Shaping a helical minibinder against a bacterial nucleotidyltransferase domain

A histidine on one helix of the target sat among a cluster of binder side chains, and it makes a useful landmark for the site. The target was a bacterial nucleotidyltransferase domain-containing protein, and the binder was a helical minibinder of 83 residues. All structures and binding outcomes here are computed predictions, with no experimental affinity data behind them.

Target sequence: MTHRAPRESDRGSGPSATVGDPLVAEAVRCLVDALRPEQIYLFGSRGRGDSREDSDYDFMVVVPDSDLPPHRRAQLAHLALRDVRLAADILVWTRQEFDRFLPVVGSLAATILREGRLLYAA

Starting binder sequence: NEEDEGVSEEEKEFLKEIRRKFKEAIEDFLEDVEEGEMDLEEFNRLFLSFIRMQAKQSGGFPDVAKIYAVYQRLYNEVREERQ

Predicted starting complex, target first:
Amino acid sequence: MTHRAPRESDRGSGPSATVGDPLVAEAVRCLVDALRPEQIYLFGSRGRGDSREDSDYDFMVVVPDSDLPPHRRAQLAHLALRDVRLAADILVWTRQEFDRFLPVVGSLAATILREGRLLYAA
Amino acid sequence: NEEDEGVSEEEKEFLKEIRRKFKEAIEDFLEDVEEGEMDLEEFNRLFLSFIRMQAKQSGGFPDVAKIYAVYQRLYNEVREERQ
Repeated sequence: MTHRAPRESDRGSGPSATVGDPLVAEAVRCLVDALRPEQIYLFGSRGRGDSREDSDYDFMVVVPDSDLPPHRRAQLAHLALRDVRLAADILVWTRQEFDRFLPVVGSLAATILREGRLLYAA
Repeated sequence: NEEDEGVSEEEKEFLKEIRRKFKEAIEDFLEDVEEGEMDLEEFNRLFLSFIRMQAKQSGGFPDVAKIYAVYQRLYNEVREERQ
């Protein structure tokens, strides 16, 4: 299983792997507009497809780089979703941070590639 | 504390890094609250999300209860100092 995604979004925005849920699509749009990420993954129980009454959506947002510490990146992401009726936990990593942990067995990045869903690719 | 004898050196180093990150985040966000840029309710929601995501980053090691305890202690200390 390769992780490489097609570059369908070269002309701007447009989810190439977006789930059909309208709230998730709106969340992705808001995150893209606010953060200009390379990728957005849905992970956790919602990414695995085994959630029912667990209401939180876990997003991993991968940006090219950032001068902000992780808590400020998360703050921007939560502000971007404040008007979306969706309970979300959002983690914003740089490309370098995400790729550094991909080869680490048991890491969050490795788990997301195994169990998560790619919702957006720039 | 004698109960810390069961904590590996790797867990101790991880908890130290969590303390550093949480202290920085708590100080930044409480300053925002003082300046009127964030209310306390938003602070609490954001930080609970941050704690949950930190637990996910660690794969449950150390467990969530230890991470939350670190946060609680730091939050109380910083909040009282910044009254």

That histidine was His71. In the starting model, Glu24, Ala25, Asp28 and Phe29 of the binder's first helix gathered around it, and Asp32 paired with the target's neighbouring Arg72. The binder's second helix ran past the target's Gln75 and His78 and on to a strand surface that included Asp58, Asp89, Ile90, Leu91 and Trp93. In each round a script made one change to the baseline, meaning the best design so far, and the variant was compared with that baseline.

The first round put phenylalanine in place of Leu46, on the binder's second helix, and the change was predicted to be affinity-reducing. Leucine had rested against the target's Gln75 and His78, whereas phenylalanine met only Ala74. The binder's Met38 also lost touch with the target's Gln75, and its Lys56 stopped packing against the target's Asp58. A flat, rigid ring probably could not settle where the smaller, branched leucine had. The starting design remained the baseline.

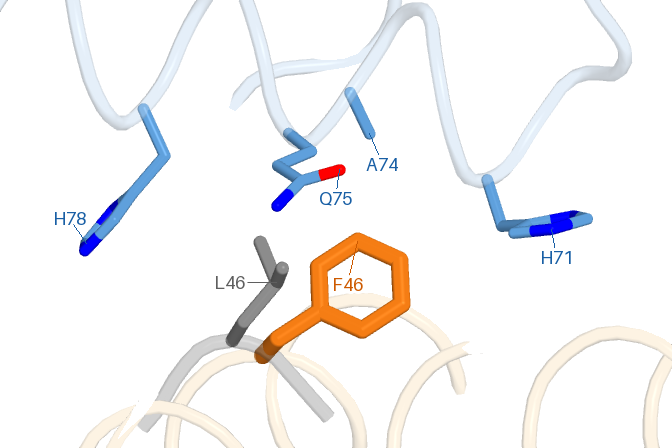
Phenylalanine in place of the binder's Leu46 near the target's His71, Ala74, Gln75 and His78, with the old side chain in gray, the new one in orange and target residues in blue. The close-ups each come from a single predicted structure, whose polar contacts are dashed; a bond that most other predictions lack is treated as absent in the text.

With leucine in place of Ala25, on the first helix, the variant lost heavily to the baseline on predicted affinity. Alanine had lain against the target's His71, and with leucine the complex could not be modelled reliably. An alanine in direct contact often marks a close approach between two proteins, so there may have been no room for more than its methyl group. The change was dropped.

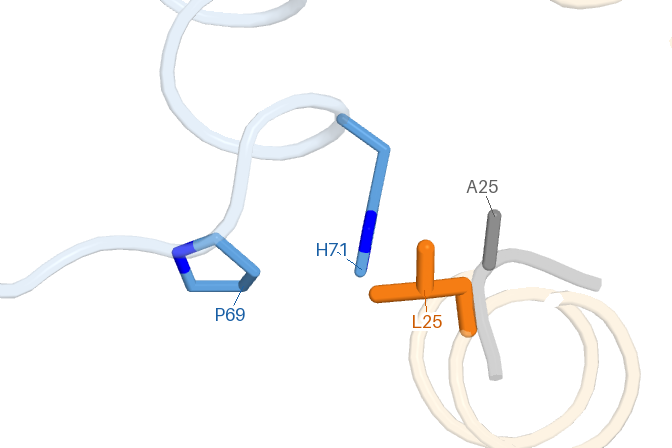
Leucine in place of the binder's Ala25, with the variant laid onto the earlier design's pose beside the target's Pro69 and His71.

Glutamate in place of Asp32, further along that helix, was expected to leave affinity about intact. Both acids formed a salt bridge with the target's Arg72, and the longer glutamate added a hydrogen bond to Gln75. Meanwhile the binder's Phe29, Met38 and Lys56 lost packing against the target's Arg72, Gln75 and Asp58, respectively. The gain and losses may have cancelled, with the preserved charge mattering more than side-chain length. The baseline kept its aspartate.

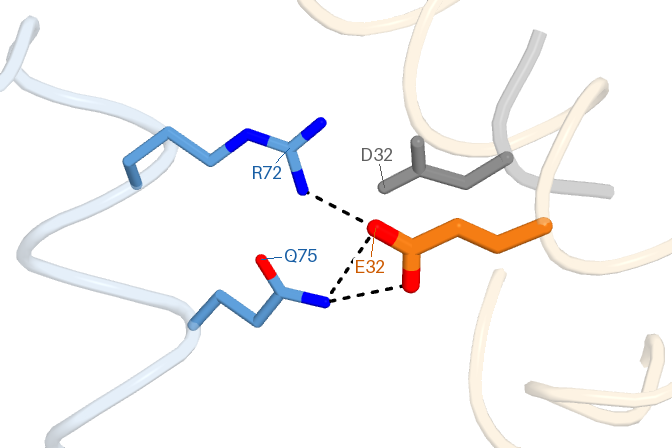
Glutamate in place of the binder's Asp32, shown with the target's Arg72 and Gln75.

With histidine in place of Met53, on the second helix, the complex was predicted to form far less readily. Methionine had spread across the target's Phe43, Asp89, Ile90 and Leu91, but the variant had no dependable pose. A flexible, nonpolar chain can mould itself to such a largely greasy patch. Histidine is rigid and has polar nitrogens that need partners when buried, which could explain the loss. Methionine stayed.

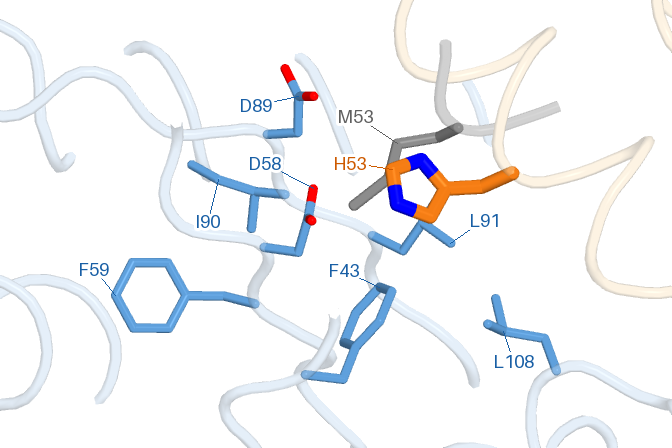
Histidine in place of the binder's Met53, among the target's Phe43, Asp58, Phe59, Asp89, Ile90, Leu91 and Leu108.

Putting glutamate in place of Gly6 essentially spared the predicted affinity. This position lay in a loop near the binder's amino terminus, and neither residue made lasting contact with the target. The added charge apparently had nothing to act on, and the change was not carried forward.

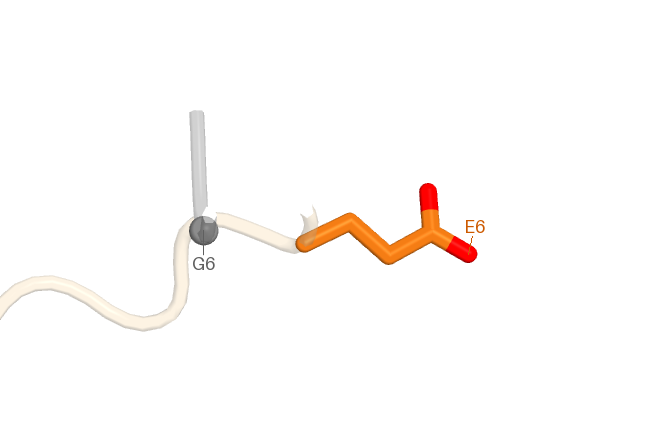
Glutamate in place of the binder's Gly6, with the old binder laid onto the new pose and no target residue close enough to be drawn.

Between the baseline and a variant with tyrosine in place of Phe50, the better predicted binder was the variant. Both rings packed from the second helix against the target's His71, so the contacts did not explain the gain. Tyrosine preserves the aromatic surface and adds a hydroxyl, which may suit a partly polar neighbourhood, although no new hydrogen bond was seen. The Tyr50 design became the baseline.

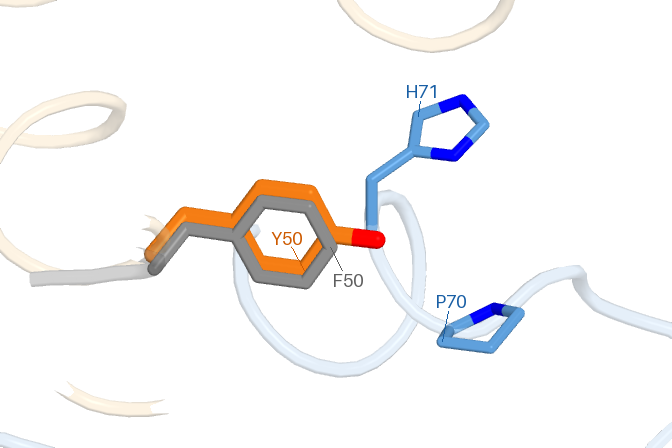
Tyrosine in place of the binder's Phe50, beside the target's Pro70 and His71.

Isoleucine in place of Glu17, on the first helix, was predicted to be affinity-enhancing. Neither residue held a steady contact with the target, but other parts of the interface shifted. The binder's Tyr50 picked up the target's Ala74 and its Arg52 packed against the target's Asp89, while its Asp28 stopped packing against the target's Arg72. Any benefit was presumably indirect, perhaps through the way the binder's helices sat together. Ile17 joined Tyr50 in the baseline.

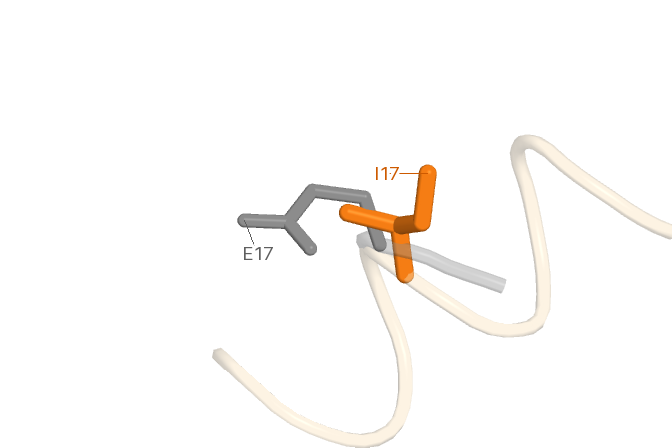
Isoleucine in place of the binder's Glu17, with no target residue close enough to be drawn.

A variant with tyrosine in place of Arg45, on the second helix, lost to the baseline on predicted affinity by a wide margin. Arginine had made no persistent contact with the target, yet the variant could not be placed with confidence. The contacts offered no explanation, although a bulky ring beside the binding face or the loss of a positive charge might have been responsible. Arginine was retained, a reminder that a residue without a partner is not always free to vary.

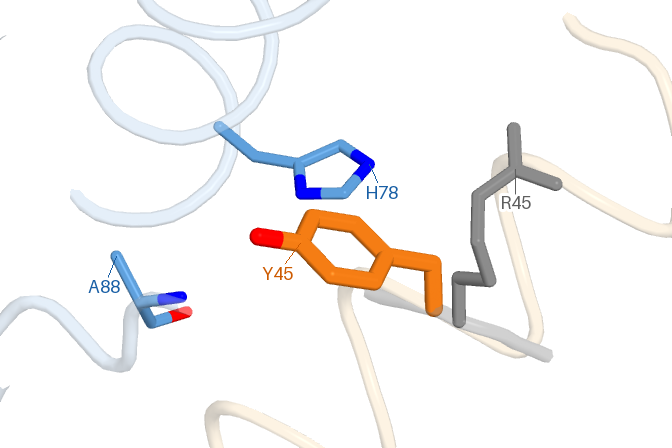
Tyrosine in place of the binder's Arg45, with the variant laid onto the earlier design's pose near the target's His78 and Ala88.

Lysine in place of Arg79, on the binder's third helix, was expected to leave affinity much as it was. Neither side chain engaged the target steadily, and both were long and positively charged. So conservative a swap away from the interface probably disturbed little, and the baseline stood.

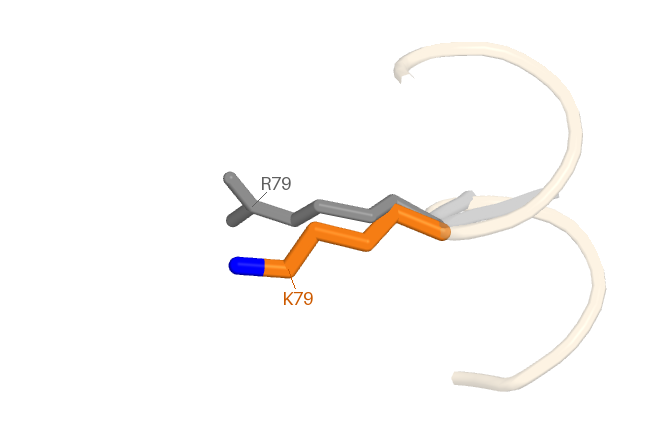
Lysine in place of the binder's Arg79, with no target residue close enough to be drawn.

With isoleucine in place of Glu37, in the loop between the binder's first two helices, the complex was predicted to form more readily. Glutamate had had no regular partner, and isoleucine only grazed the target's Arg82. More happened on the first helix, where Asp28 regained its packing against the target's Arg72 and formed a salt bridge with it, and Asp32 gained a hydrogen bond to the target's Gln75. The binder's Phe29, Arg52 and Lys56 gave up packing against the target's Arg72, Asp89 and Asp58, respectively. The altered loop may have seated the first helix's acids more favorably. Ile37 was carried forward with Ile17 and Tyr50.

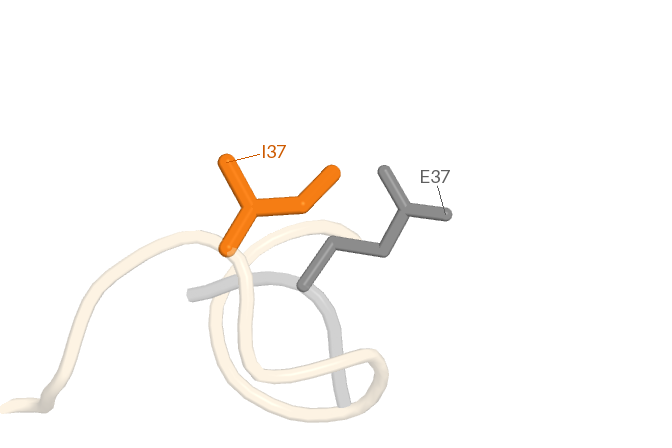
Isoleucine in place of the binder's Glu37, with no target residue close enough to be drawn.

Putting methionine in place of Arg52, on the second helix, severely compromised the predicted affinity. Arginine had formed a salt bridge with the target's Asp89, while methionine found no stable partner. The binder's Glu24, Tyr50 and Met53 also lost contact with the target's His71, Ala74 and Ile90, respectively. Methionine is long and flexible but uncharged, so the result suggested that the ion pair helped to hold the wider interface in position. The change was discarded.

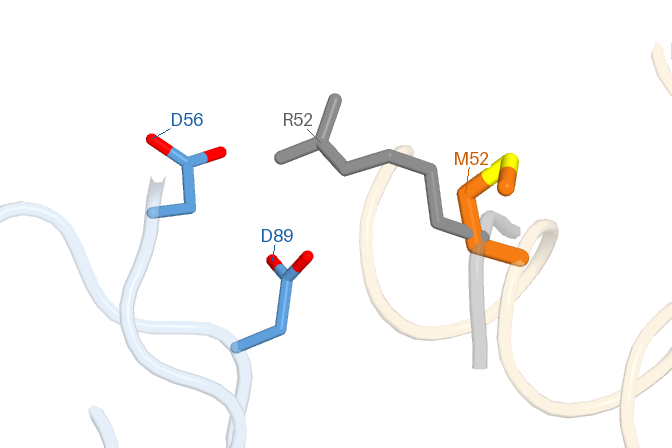
Methionine in place of the binder's Arg52, shown with the target's Asp56 and Asp89.

Between the baseline and a variant with arginine in place of Tyr50, the better predicted binder was the baseline, by far. Tyrosine had lain against the target's His71 and Ala74, and the arginine variant yielded no trustworthy pose. Since both phenylalanine and tyrosine had been accommodated, the position seemed to call for an uncharged aromatic ring. Arginine would have brought a charge that is costly to bury. Tyr50 was kept.

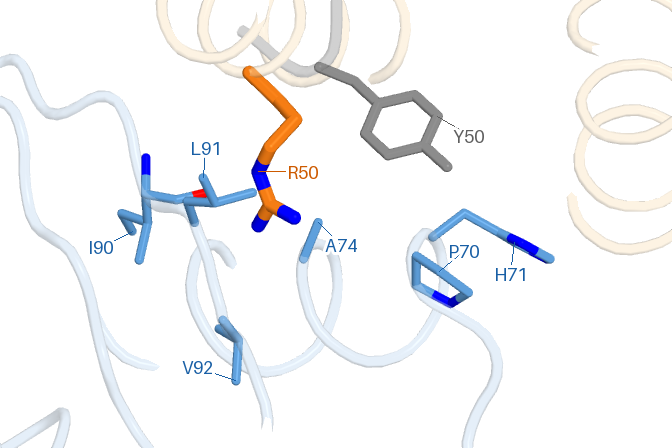
Arginine in place of the binder's Tyr50, with the variant laid onto the earlier design's pose among the target's Pro70, His71, Ala74, Ile90, Leu91 and Val92.

Tryptophan in place of Leu46 was predicted to be strongly affinity-reducing. By then leucine touched the target's Ala74, Gln75 and His78. Tryptophan kept Gln75 and His78 and reached Leu79, and the binder's Lys56 again packed against the target's Asp58. However, neither position 46 nor the binder's Tyr50 still touched the target's Ala74. Taken with the phenylalanine result, this suggested that large rings spoiled the fit against the target's helix even when they found new neighbours. Leucine remained.

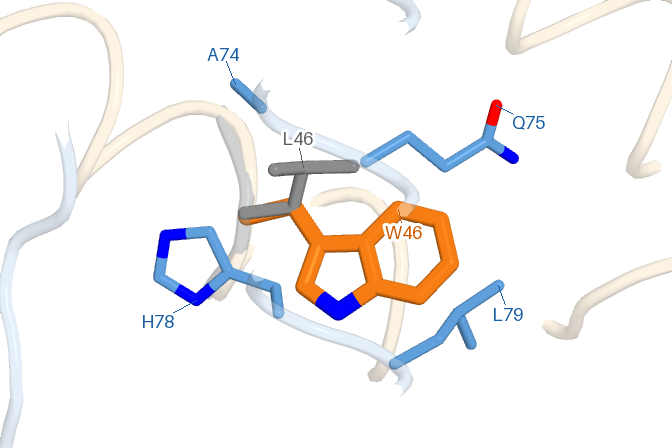
Tryptophan in place of the binder's Leu46, against the target's Ala74, Gln75, His78 and Leu79.

With histidine in place of Phe29, on the first helix, the variant fell far behind the baseline on predicted affinity. Phenylalanine had packed against the target's His71 and Gln75, and no convincing complex emerged with histidine. Although histidine is also aromatic, it is smaller and much more polar. The position probably needed a broad nonpolar face, and the baseline kept Phe29.

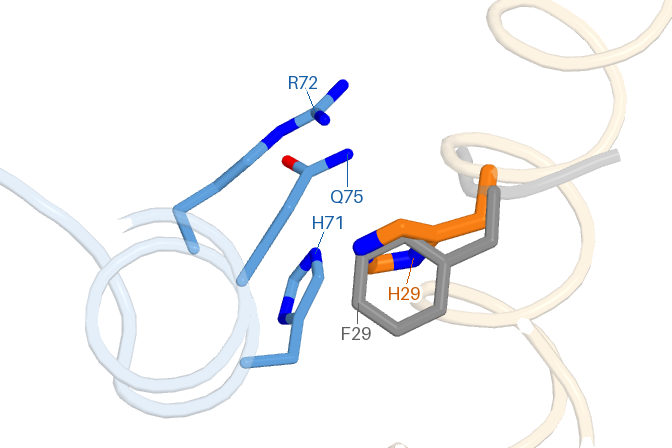
Histidine in place of the binder's Phe29, with the variant laid onto the earlier design's pose by the target's His71, Arg72 and Gln75.

Threonine in place of Arg52 was expected to lower affinity sharply. The salt bridge to the target's Asp89 disappeared, and the short threonine made only a glancing contact with that residue. A long nonpolar replacement and a short polar one had now both fared badly, which pointed to the positive charge as the likely missing ingredient. Arg52 stayed in the baseline.

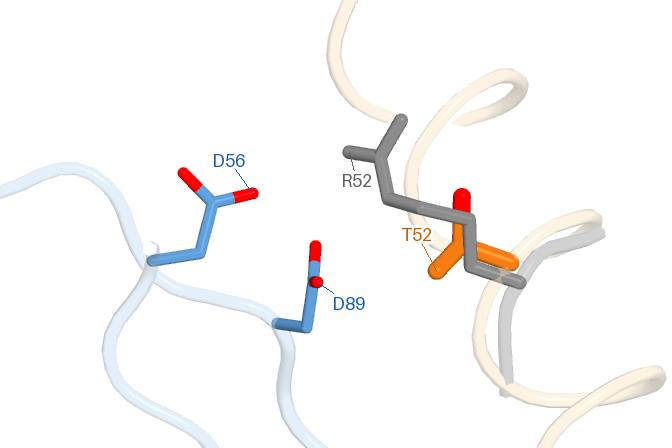
Threonine in place of the binder's Arg52, shown with the target's Asp56 and Asp89.

With lysine in place of Asp28, on the first helix, the complex was predicted to form much less readily. Aspartate had packed against the target's His71 and Arg72, with a hydrogen bond to the former and a salt bridge to the latter. The lysine variant's placement was too uncertain to interpret. Reversing the charge would have removed a hydrogen-bond acceptor and set like charges side by side, a plausible cause of the loss. The change was not kept.

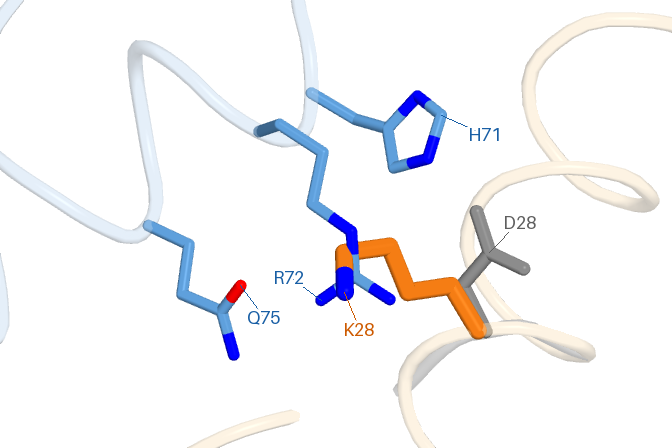
Lysine in place of the binder's Asp28, with the variant laid onto the earlier design's pose near the target's His71, Arg72 and Gln75.

Putting histidine in place of Gln57, on the second helix, greatly compromised the predicted affinity. Glutamine had packed against the target's Leu91 and Trp93 and made a hydrogen bond to Trp93. Histidine still touched Trp93 and reached Leu108, but lost both the hydrogen bond and the Leu91 contact. Its stiff ring apparently could not present a polar group where the flexible amide had. Glutamine was retained.

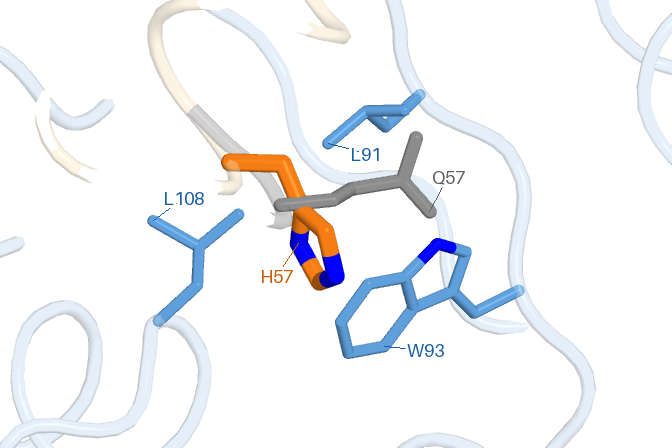
Histidine in place of the binder's Gln57, beside the target's Leu91, Trp93 and Leu108.

Between the baseline and a variant with glutamate in place of Lys56, the baseline was much the better predicted binder. Lysine had reached from the second helix to form a salt bridge with the target's Asp58, and with glutamate no reliable binding arrangement was found. One acid facing another would probably have turned attraction into repulsion. Lys56 stayed.

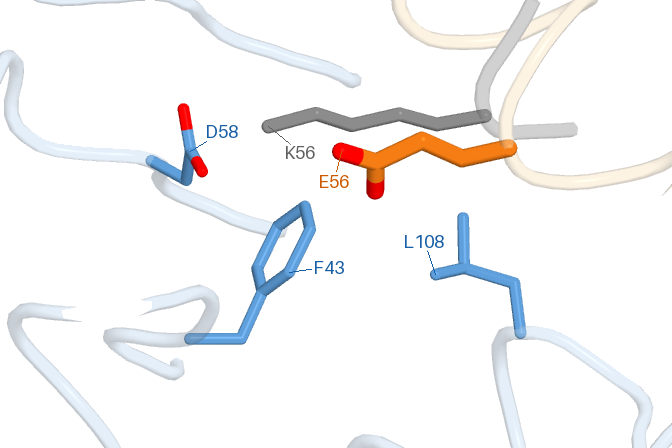
Glutamate in place of the binder's Lys56, with the variant laid onto the earlier design's pose near the target's Phe43, Asp58 and Leu108.

Threonine in place of Ala25 was predicted to be heavily affinity-reducing. Threonine still touched the target's His71, but the binder's Glu24 no longer did, and its Met53 lost the target's Phe43. Even this modest enlargement may have nudged the binder out of position, consistent with the leucine result. Threonine's branching also suits a helix less well than alanine's single methyl group. The baseline kept Ala25.

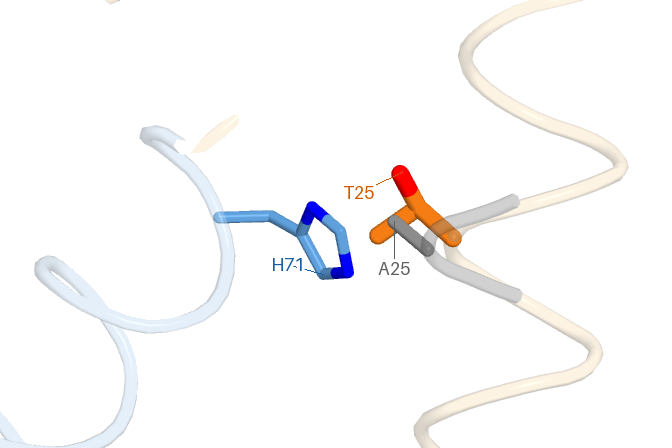
Threonine in place of the binder's Ala25, next to the target's His71.

The best design overall therefore carried tyrosine in place of Phe50, isoleucine in place of Glu17 and isoleucine in place of Glu37. It was predicted to bind far better than the starting design, and its interface was modelled with confidence. That model also included a salt bridge between the binder's Glu42 and the target's Arg82, which no round tested directly.

Final binder sequence: NEEDEGVSEEEKEFLKIIRRKFKEAIEDFLEDVEEGIMDLEEFNRLFLSYIRMQAKQSGGFPDVAKIYAVYQRLYNEVREERQ

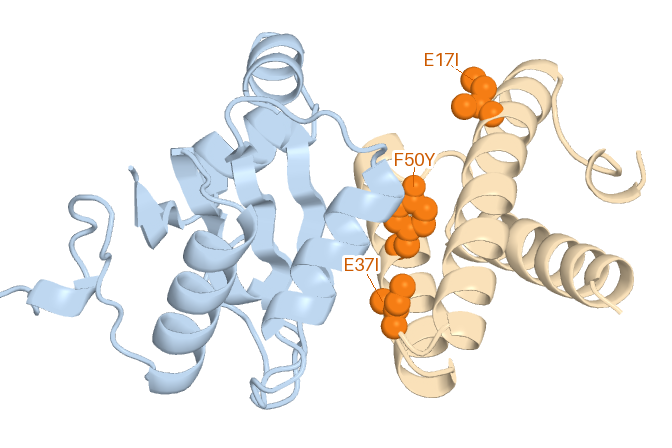
The whole final complex, with the target in pale blue, the binder in pale orange and the side chains that differ from the start as orange spheres.

Around the target's His71, the predictions favored a closely fitted set of binder side chains: a small alanine at 25, a nonpolar phenylalanine at 29 and an aromatic ring at 50, preferably tyrosine. They favored acids facing the target's Arg72, with aspartate at binder position 28 and either aspartate or glutamate at 32. Leucine at binder position 46 suited the target's Ala74, Gln75 and His78 better than either ring tried.

On the target's strands, the predictions favored positive charges, with the binder's Arg52 opposite Asp89 and its Lys56 opposite Asp58. They also favored a pliable, nonpolar methionine at binder position 53 over the target's Phe43, Ile90 and Leu91, and a hydrogen-bonding glutamine at 57 against the target's Trp93. Isoleucines at binder positions 17 and 37 appeared to help indirectly. The changes to avoid, by these predictions, were extra bulk at binder positions 25 and 46, histidine at 29, 53 or 57, arginine at 50, tyrosine at 45, charge reversal at 28 or 56, and loss of the positive charge at 52.